Engineer: A phenylalanine on a helix, next to an arginine, marks this site on a DUF1636 domain-containing protein from Alphaproteobacteria. The target sequence is: MTAACMQGCTRSVALSVRAPGKMAYLFGETGIADVVDIVTFIEMYSASPDGDLADARPLGQLRFKAIARIPA

The starting antibody Fv is: VH: QVQLQQSGAELVRPGTSVKVSCKASGYDITDYNHQWIKQRPGQGLEWIGVIILVMRDEDYNANFKGKATLTADKSSSIVYMQLSSLTSDDSAVYFCARNGAPPALYLGYWGQGTTLTVSS VL: DVVMTQTPLSLPVSLGDQASISCSSSQSLLDDHGNNYLHWYLQKPGQSPKLLIYKASNRASGVPDRFSGSGSGTYFTLKISRVEAEDLGVYFCSQSLRPPLTFGGGTKLEIK

Predicted starting complex, target first:
């Protein structure tokens, strides 16, 4: 599983999380205020066999920053 | 070319429910967040909630939990807001709005509004 | 909740005047990337609100350059360099950093 900042920390920061055989997620404008929610996301994503998170409510404000979900 | 066309005015009795529609054109609704705003005369603007179609989720103002339910029909390009257990305090104009391109949270496009009147 | 306070409540002007509207927030709207999540909307009589300015200082598409936004943190200003008749209506500021999204109480720009 890989989670990385795809660009330097500029105004349109994108976060991509993907793993082989799993749904990929892209978020934008993530920052220090999102660290707790990102950790929660990574834990849920790691536990998900297909990476498709059916219940995103634990992600709080990170949900509002989602750009895309990309099937495996 | 982005447009949001809301359903027409509603006159309803207390204790009933109403479902307001917001027909979107010019874009794919699954790519954007959509929000609902209440405006009573002389009372400014109040946020009801957001439907987050990318994440298949919704979030609500605490004042509207249990009052409002946000849904969408992807195939018809319609987002909905249902209001339940209506009272005179629910009489207002309701707007649907689409966010700017994700992750933007500002309201880039607004529907024309739907007037709801709750009277006995 | 983040409280948004607008002043003045009513702003009477003559056409051609400069107008200035203030908005303050109970919490900073500045993120760690330097963005201010403060937005301005205009609601003309009988119409829905329309976006004017996003992220404090960026004009939305089609908004004339006589509109400008400034400020940071907890205090923001919208200026209209020369008021025209089409500018009359109610102006709202809004924050989008923290749910619930909240709006200022509005400033009515009207002819004196």

Analyst: That is target Phe64, beside Arg63. Antibody residues are labelled heavy or light and numbered sequentially along each chain; all others are the target's. Every structure and outcome here is computed, with nothing measured in a lab.

Engineer: Against the start, do heavy leucine 105 to serine and light histidine 33 to leucine improve binding?

Analyst: Yes, predicted binding improves. Heavy Ser105 gives up leucine's contact with Phe64. Light Leu33 trades a hydrogen bond to Thr30's backbone for a backbone bond with Arg11 and packing against Arg11 and Glu29. Either edit could be responsible, and both enter the incumbent, our best design so far.

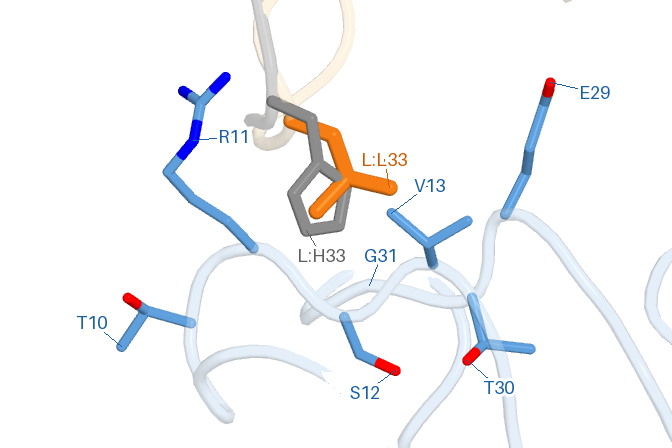
Light histidine 33 to leucine near Arg11, Glu29 and Thr30, with old side chain gray, new orange and target blue. Dashes in these pictures mark polar contacts in a single prediction; the discussion ignores those that don't recur across predictions.

Engineer: Do heavy arginine 56 to lysine and light leucine 33 to tyrosine help or hurt?

Analyst: They hurt predicted binding badly. Heavy Lys56 keeps the Asp52 salt bridge but loses the bond to Leu53's backbone, perhaps needing arginine's branched tip. Light Tyr33 loses the Arg11 backbone bond, and light Asp32 stops nestling against Gly31 and Ile32.

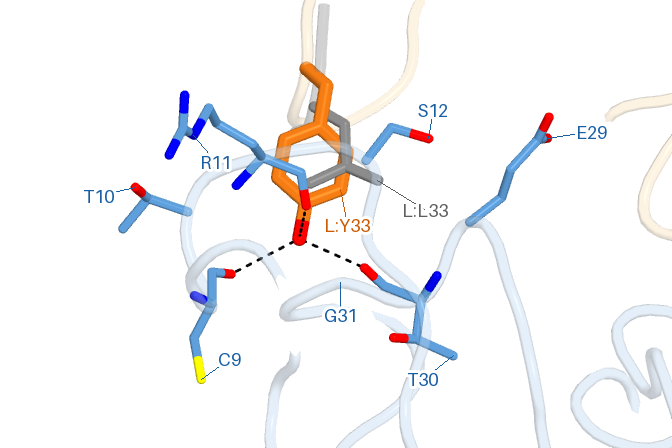
Light leucine 33 to tyrosine near Thr10, Arg11 and Gly31.

Engineer: Good or bad for binding: light leucine 97 and proline 99, both to tyrosine?

Analyst: Good, by prediction, and both carry forward. Light Tyr99 keeps the Phe64 contact and adds a backbone hydrogen bond to Gln61, plausibly because it has the amide hydrogen proline lacks. Light Tyr97 only grazes Ala33 and Gln61.

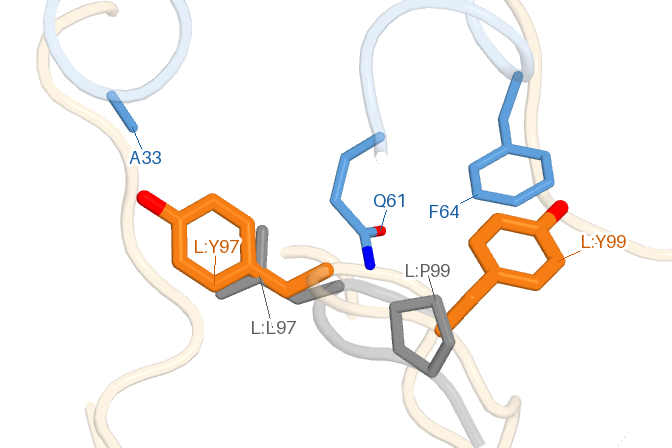
Light leucine 97 and proline 99 to tyrosine near Ala33, Gln61 and Phe64.

Engineer: Would I regret ordering light glycine 34 to glutamate with light tyrosine 99 to phenylalanine?

Analyst: Not really; predicted binding is about level, so the incumbent stays. Light Phe99 retains the Gln61 bond and Phe64 contact, suggesting the hydroxyl is dispensable. Light Glu34, like the glycine, only brushes Arg11.

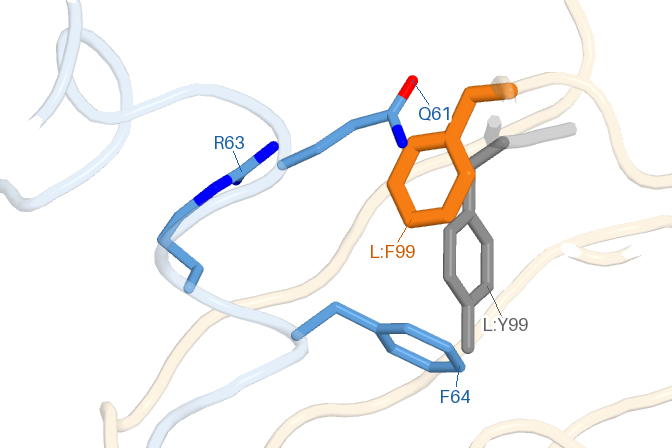
Light tyrosine 99 to phenylalanine near Gln61 and Phe64.

Engineer: What verdict would you give heavy proline 103 to alanine with light leucine 33 to histidine?

Analyst: Favourable; predicted binding rises, making this the incumbent. Heavy Ala103 still fits against Gly28, Lys65 and Ile67, but leaves Glu29. The restored light His33 regains Thr30's backbone and touches Val13, while heavy Asn33 gains a bond to Phe64's backbone. This reversion hints that heavy Ser105 drove the earlier gain, though no variant isolates it.

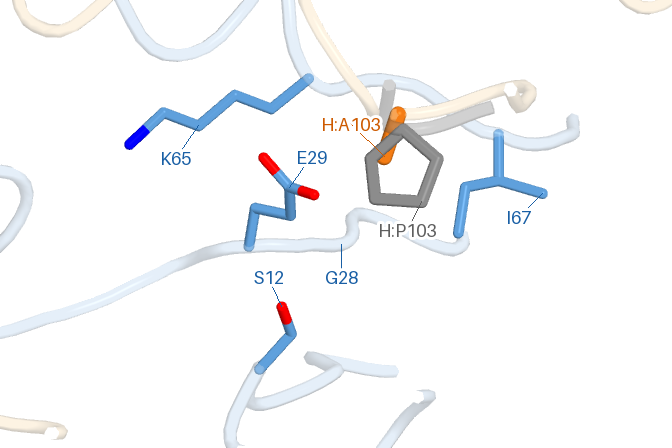
Heavy proline 103 to alanine near Gly28, Lys65 and Ile67.

Engineer: Do heavy aspartate 57 to leucine and light asparagine 35 to methionine weaken the binder?

Analyst: Yes, it is predicted to be much weaker. Heavy Leu57 touches Ala56 and Arg63 but cannot replace aspartate's salt bridge to that arginine. Light Met35 loses asparagine's Arg11 contact.

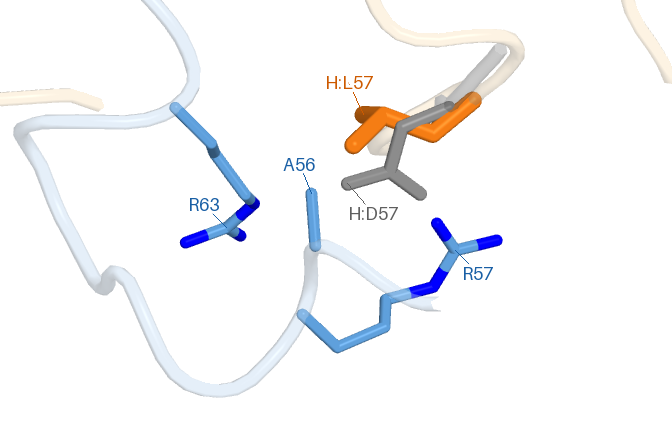
Heavy aspartate 57 to leucine near Ala56 and Arg63.

Engineer: Does binding improve with heavy alanine 103 to leucine and heavy alanine 104 to glutamate?

Analyst: No, predicted binding declines steeply. Heavy Leu103 leaves Gly28 and Lys65 for Ser12, keeping Ile67, so it may be too bulky. Heavy Glu104 bonds to Ser12 but brings negative charge close to Glu29, probably repelling it.

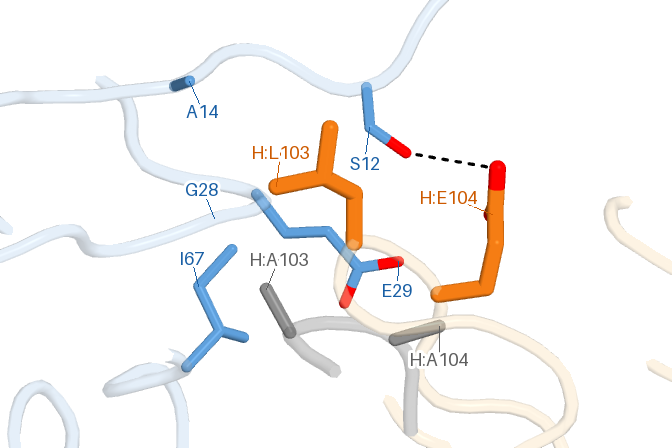
Heavy alanines 103 to leucine and 104 to glutamate near Ser12, Glu29 and Ile67, the old binder overlaid on the new pose.

Engineer: Heavy valine 54 to tryptophan with heavy aspartate 57 to phenylalanine: help or hurt?

Analyst: They hurt severely in the prediction, and the pose is too uncertain to read new contacts. Heavy Val54 lies along Ala66, Ile67 and Ala68, where tryptophan may not fit, and phenylalanine cannot supply the Arg63 salt bridge.

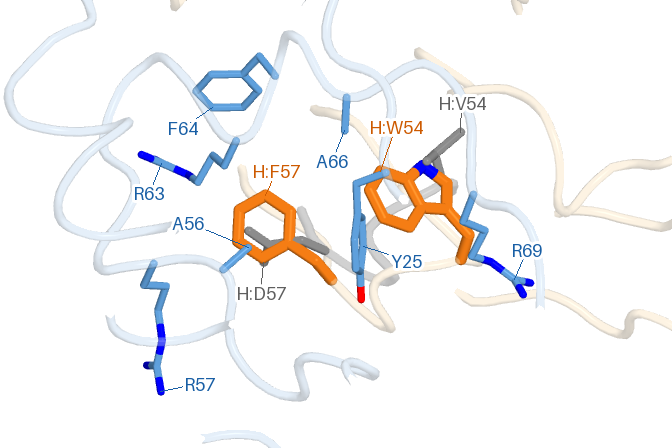
Heavy valine 54 to tryptophan and aspartate 57 to phenylalanine, with Arg63, Ala66 and Arg69.

Engineer: Good or bad: heavy asparagine 33 to glutamine with light tyrosine 37 to arginine?

Analyst: Bad for predicted binding. Heavy Gln33 keeps the bond to Phe64's backbone and adds packing there. Light Arg37 forms a salt bridge with Glu29, which tyrosine only skims. These contacts don't explain the decline.

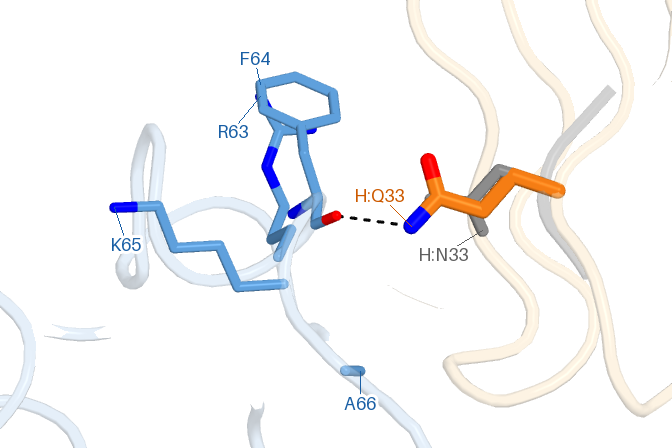
Heavy asparagine 33 to glutamine near Phe64.

Engineer: Would I regret ordering heavy valine 50 and alanine 104, both to arginine?

Analyst: Probably; predicted binding gets far worse. Heavy Arg50 keeps Phe64 and bonds to Gln61, while heavy Arg104 pairs with Glu29. But heavy Ile52 and Asp59 lose packing against Arg63, so the added bulk and charge may disturb that patch.

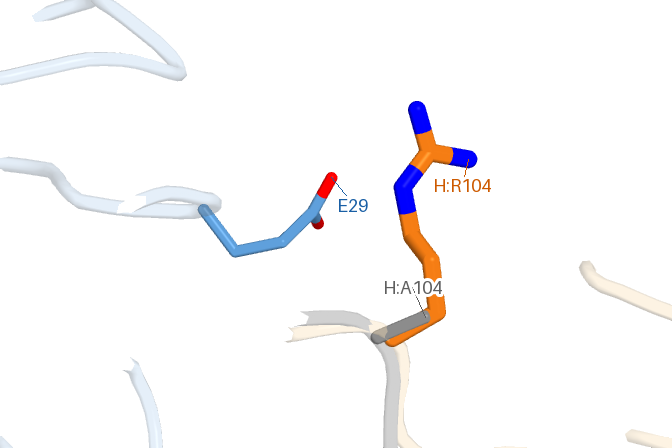
Heavy alanine 104 to arginine beside Glu29.

Engineer: Your verdict on light tyrosine 37 to lysine with light tyrosine 97 to leucine?

Analyst: Unfavourable; modelled binding goes down. Light Lys37 gains a salt bridge to Glu29 as light Lys55 loses its own, merely swapping partners. Light Leu97 lacks even tyrosine's faint touch on Ala33.

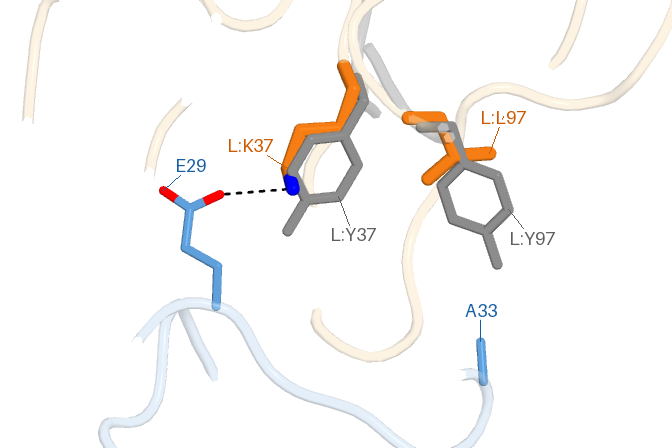
Light tyrosines 37 to lysine and 97 to leucine, with Glu29 and Ala33.

Engineer: Is the binder weaker with heavy aspartate 57 to glutamate and heavy proline 102 to tyrosine?

Analyst: Yes, far weaker by prediction. Heavy Glu57 keeps the Arg63 salt bridge and bonds to Ala56's backbone, but its longer reach approaches the like-charged Asp55. Heavy Tyr102 still meets Ile67, while neighbouring heavy Ala103 loses Lys65. Either change could be costly.

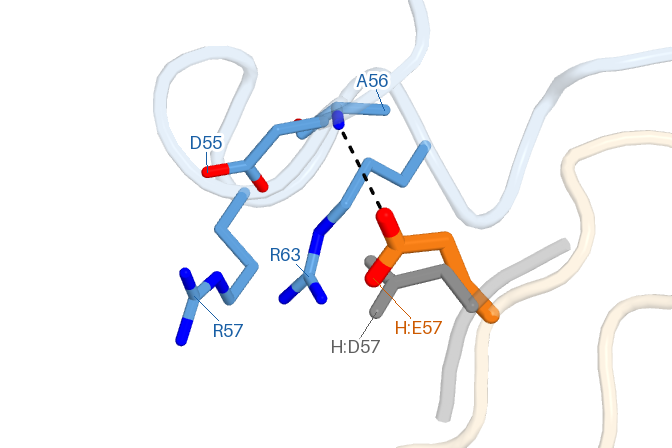
Heavy aspartate 57 to glutamate near Asp55, Ala56 and Arg63.

Engineer: Do heavy serine 105 to tyrosine and light tyrosine 37 to glutamine improve on the incumbent?

Analyst: No, predicted binding falls sharply. Heavy Tyr105 leans on Lys65, whereas serine just grazes Glu29. Light Gln37 remains marginal, and light Asp31 comes near Glu29's like charge. Bulk at heavy 105 may be unwelcome, consistent with the gain when its leucine was replaced.

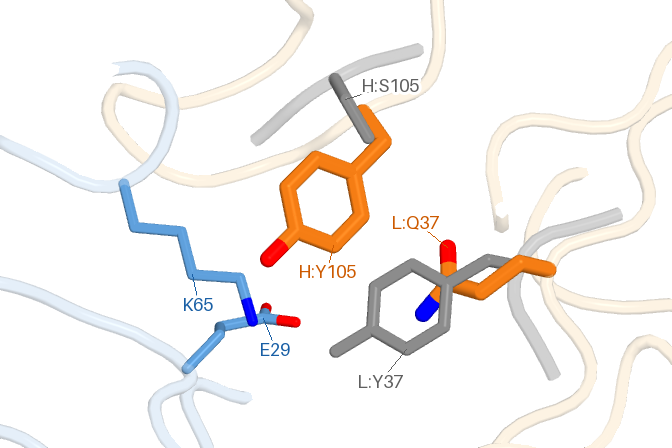
Heavy serine 105 to tyrosine and light tyrosine 37 to glutamine near Glu29 and Lys65.

Engineer: Do light aspartate 32 to glutamate and light asparagine 35 to glycine help or hurt?

Analyst: They hurt computed binding. Light Glu32 reproduces aspartate's contacts with Gly31 and Ile32, but light Gly35 has no side chain to meet Arg11, which seems the likelier cost.

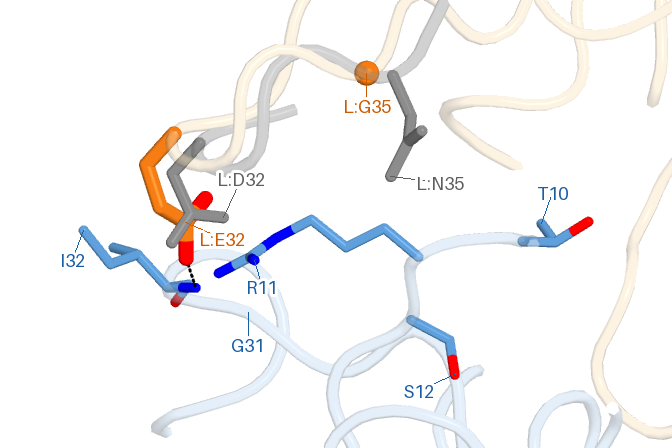
Light aspartate 32 to glutamate and asparagine 35 to glycine near Arg11, Gly31 and Ile32.

Engineer: Good or bad: heavy valine 54 to glutamine with light tyrosine 97 to lysine?

Analyst: Very bad, as modelled. Heavy Gln54 adds hydrogen bonding to Arg69's backbone but loses Ala66; this nonpolar stretch may prefer compact valine. Light Lys97 makes no lasting contact.

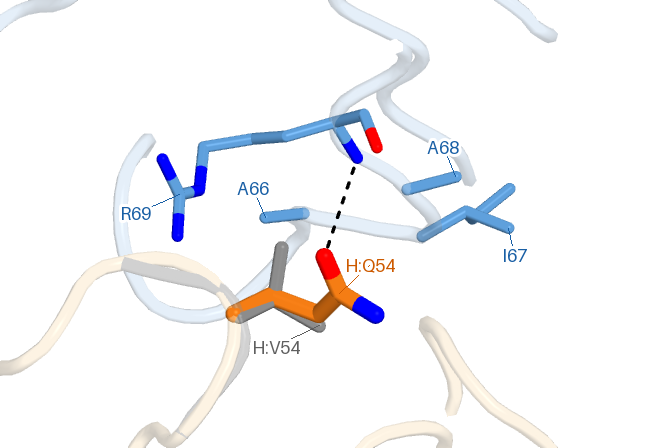
Heavy valine 54 to glutamine along Ala66, Ile67, Ala68 and Arg69.

Engineer: Would I regret ordering light tyrosine 37 to lysine with light tyrosine 99 to proline?

Analyst: Probably; expected binding drops a long way. Light Pro99 touches Gln61 and Phe64 but forfeits the backbone bond, supporting that bond's value. Light Lys37 pairs with Glu29 yet sits near positively charged Lys65.

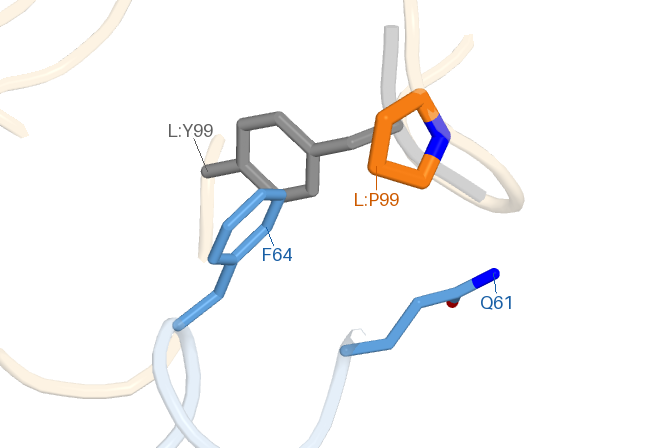
Light tyrosine 99 to proline near Gln61 and Phe64.

Engineer: What verdict for heavy valine 50 to isoleucine with light tyrosine 37 to arginine?

Analyst: Unfavourable; predicted binding decreases. Heavy Ile50 still meets Phe64, but heavy Ile52 loses Arg63 and heavy Met55 loses Ala56, possibly through crowding. Light Arg37 again pairs with Glu29 without a net gain.

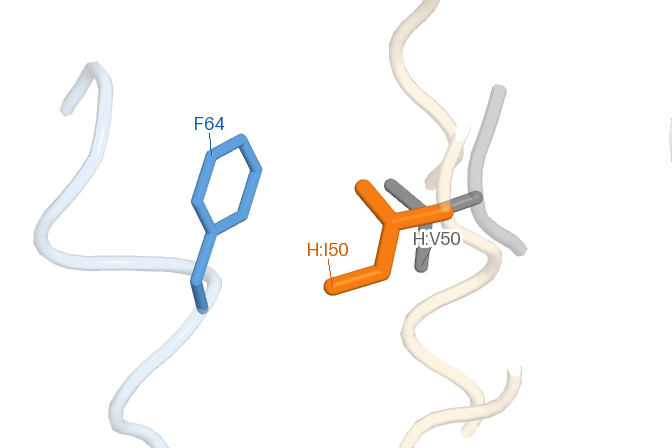
Heavy valine 50 to isoleucine beside Phe64.

Engineer: Do light aspartate 32 to tyrosine and light tyrosine 37 to phenylalanine make a weaker binder?

Analyst: Yes, considerably weaker in the prediction. Light Tyr32 still touches Ile32 but loses Gly31 and the bond to Ile32's backbone, which a carboxylate seems better placed to make. Light His33 also loses its Thr30 bond, while light Phe37 only skims Glu29.

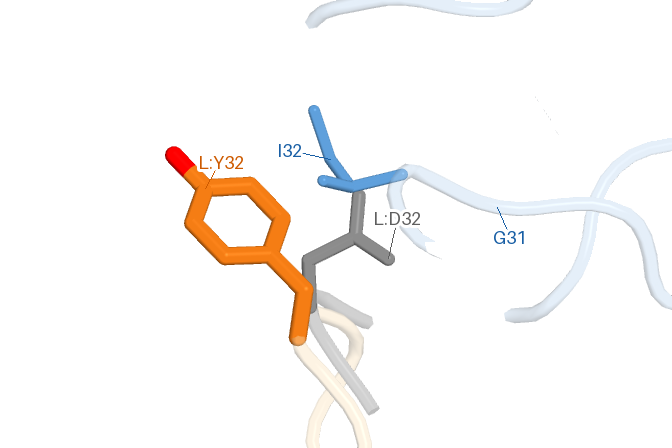
Light aspartate 32 to tyrosine near Gly31 and Ile32.

Engineer: Which design is best overall?

Analyst: The one carrying heavy Ala103 and Ser105 with light Tyr97 and Tyr99. It is predicted to bind far better than the start, with a confidently modelled interface. Its sequence is: VH: QVQLQQSGAELVRPGTSVKVSCKASGYDITDYNHQWIKQRPGQGLEWIGVIILVMRDEDYNANFKGKATLTADKSSSIVYMQLSSLTSDDSAVYFCARNGAPAASYLGYWGQGTTLTVSS VL: DVVMTQTPLSLPVSLGDQASISCSSSQSLLDDHGNNYLHWYLQKPGQSPKLLIYKASNRASGVPDRFSGSGSGTYFTLKISRVEAEDLGVYFCSQSYRYPLTFGGGTKLEIK

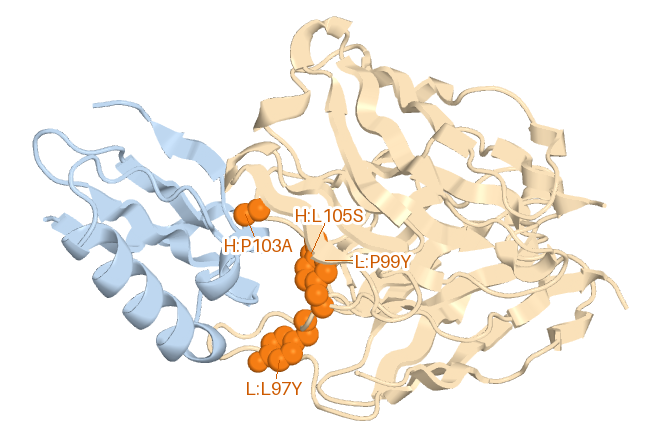
The final complex, target pale blue and binder pale orange, with side chains differing from the start as orange spheres.

Engineer: So what does this target want?

Analyst: Edits came in pairs, so individual preferences are inferred. The predictions favour surrounding Phe64 with heavy Val50 and Ile52 and an aromatic light 99, whose backbone bonds to Gln61. They favour aspartates at heavy 57 and 59 for Arg63, heavy Arg56 for Asp52, compact heavy Val54 along Ala66 to Ala68, and small residues at heavy 103 to 105. Light Asp32 and His33 hold the backbone of Ile32 and Thr30, light Asn35 meets Arg11, and light Lys55 pairs with Glu29.

They disfavour proline at light 99, added bulk at heavy 50, 54 or 102 to 105, and replacing heavy Asp57 or light Tyr37. Every variant offering Glu29 another positive partner is predicted to bind worse, so a new salt bridge is no guarantee of a gain.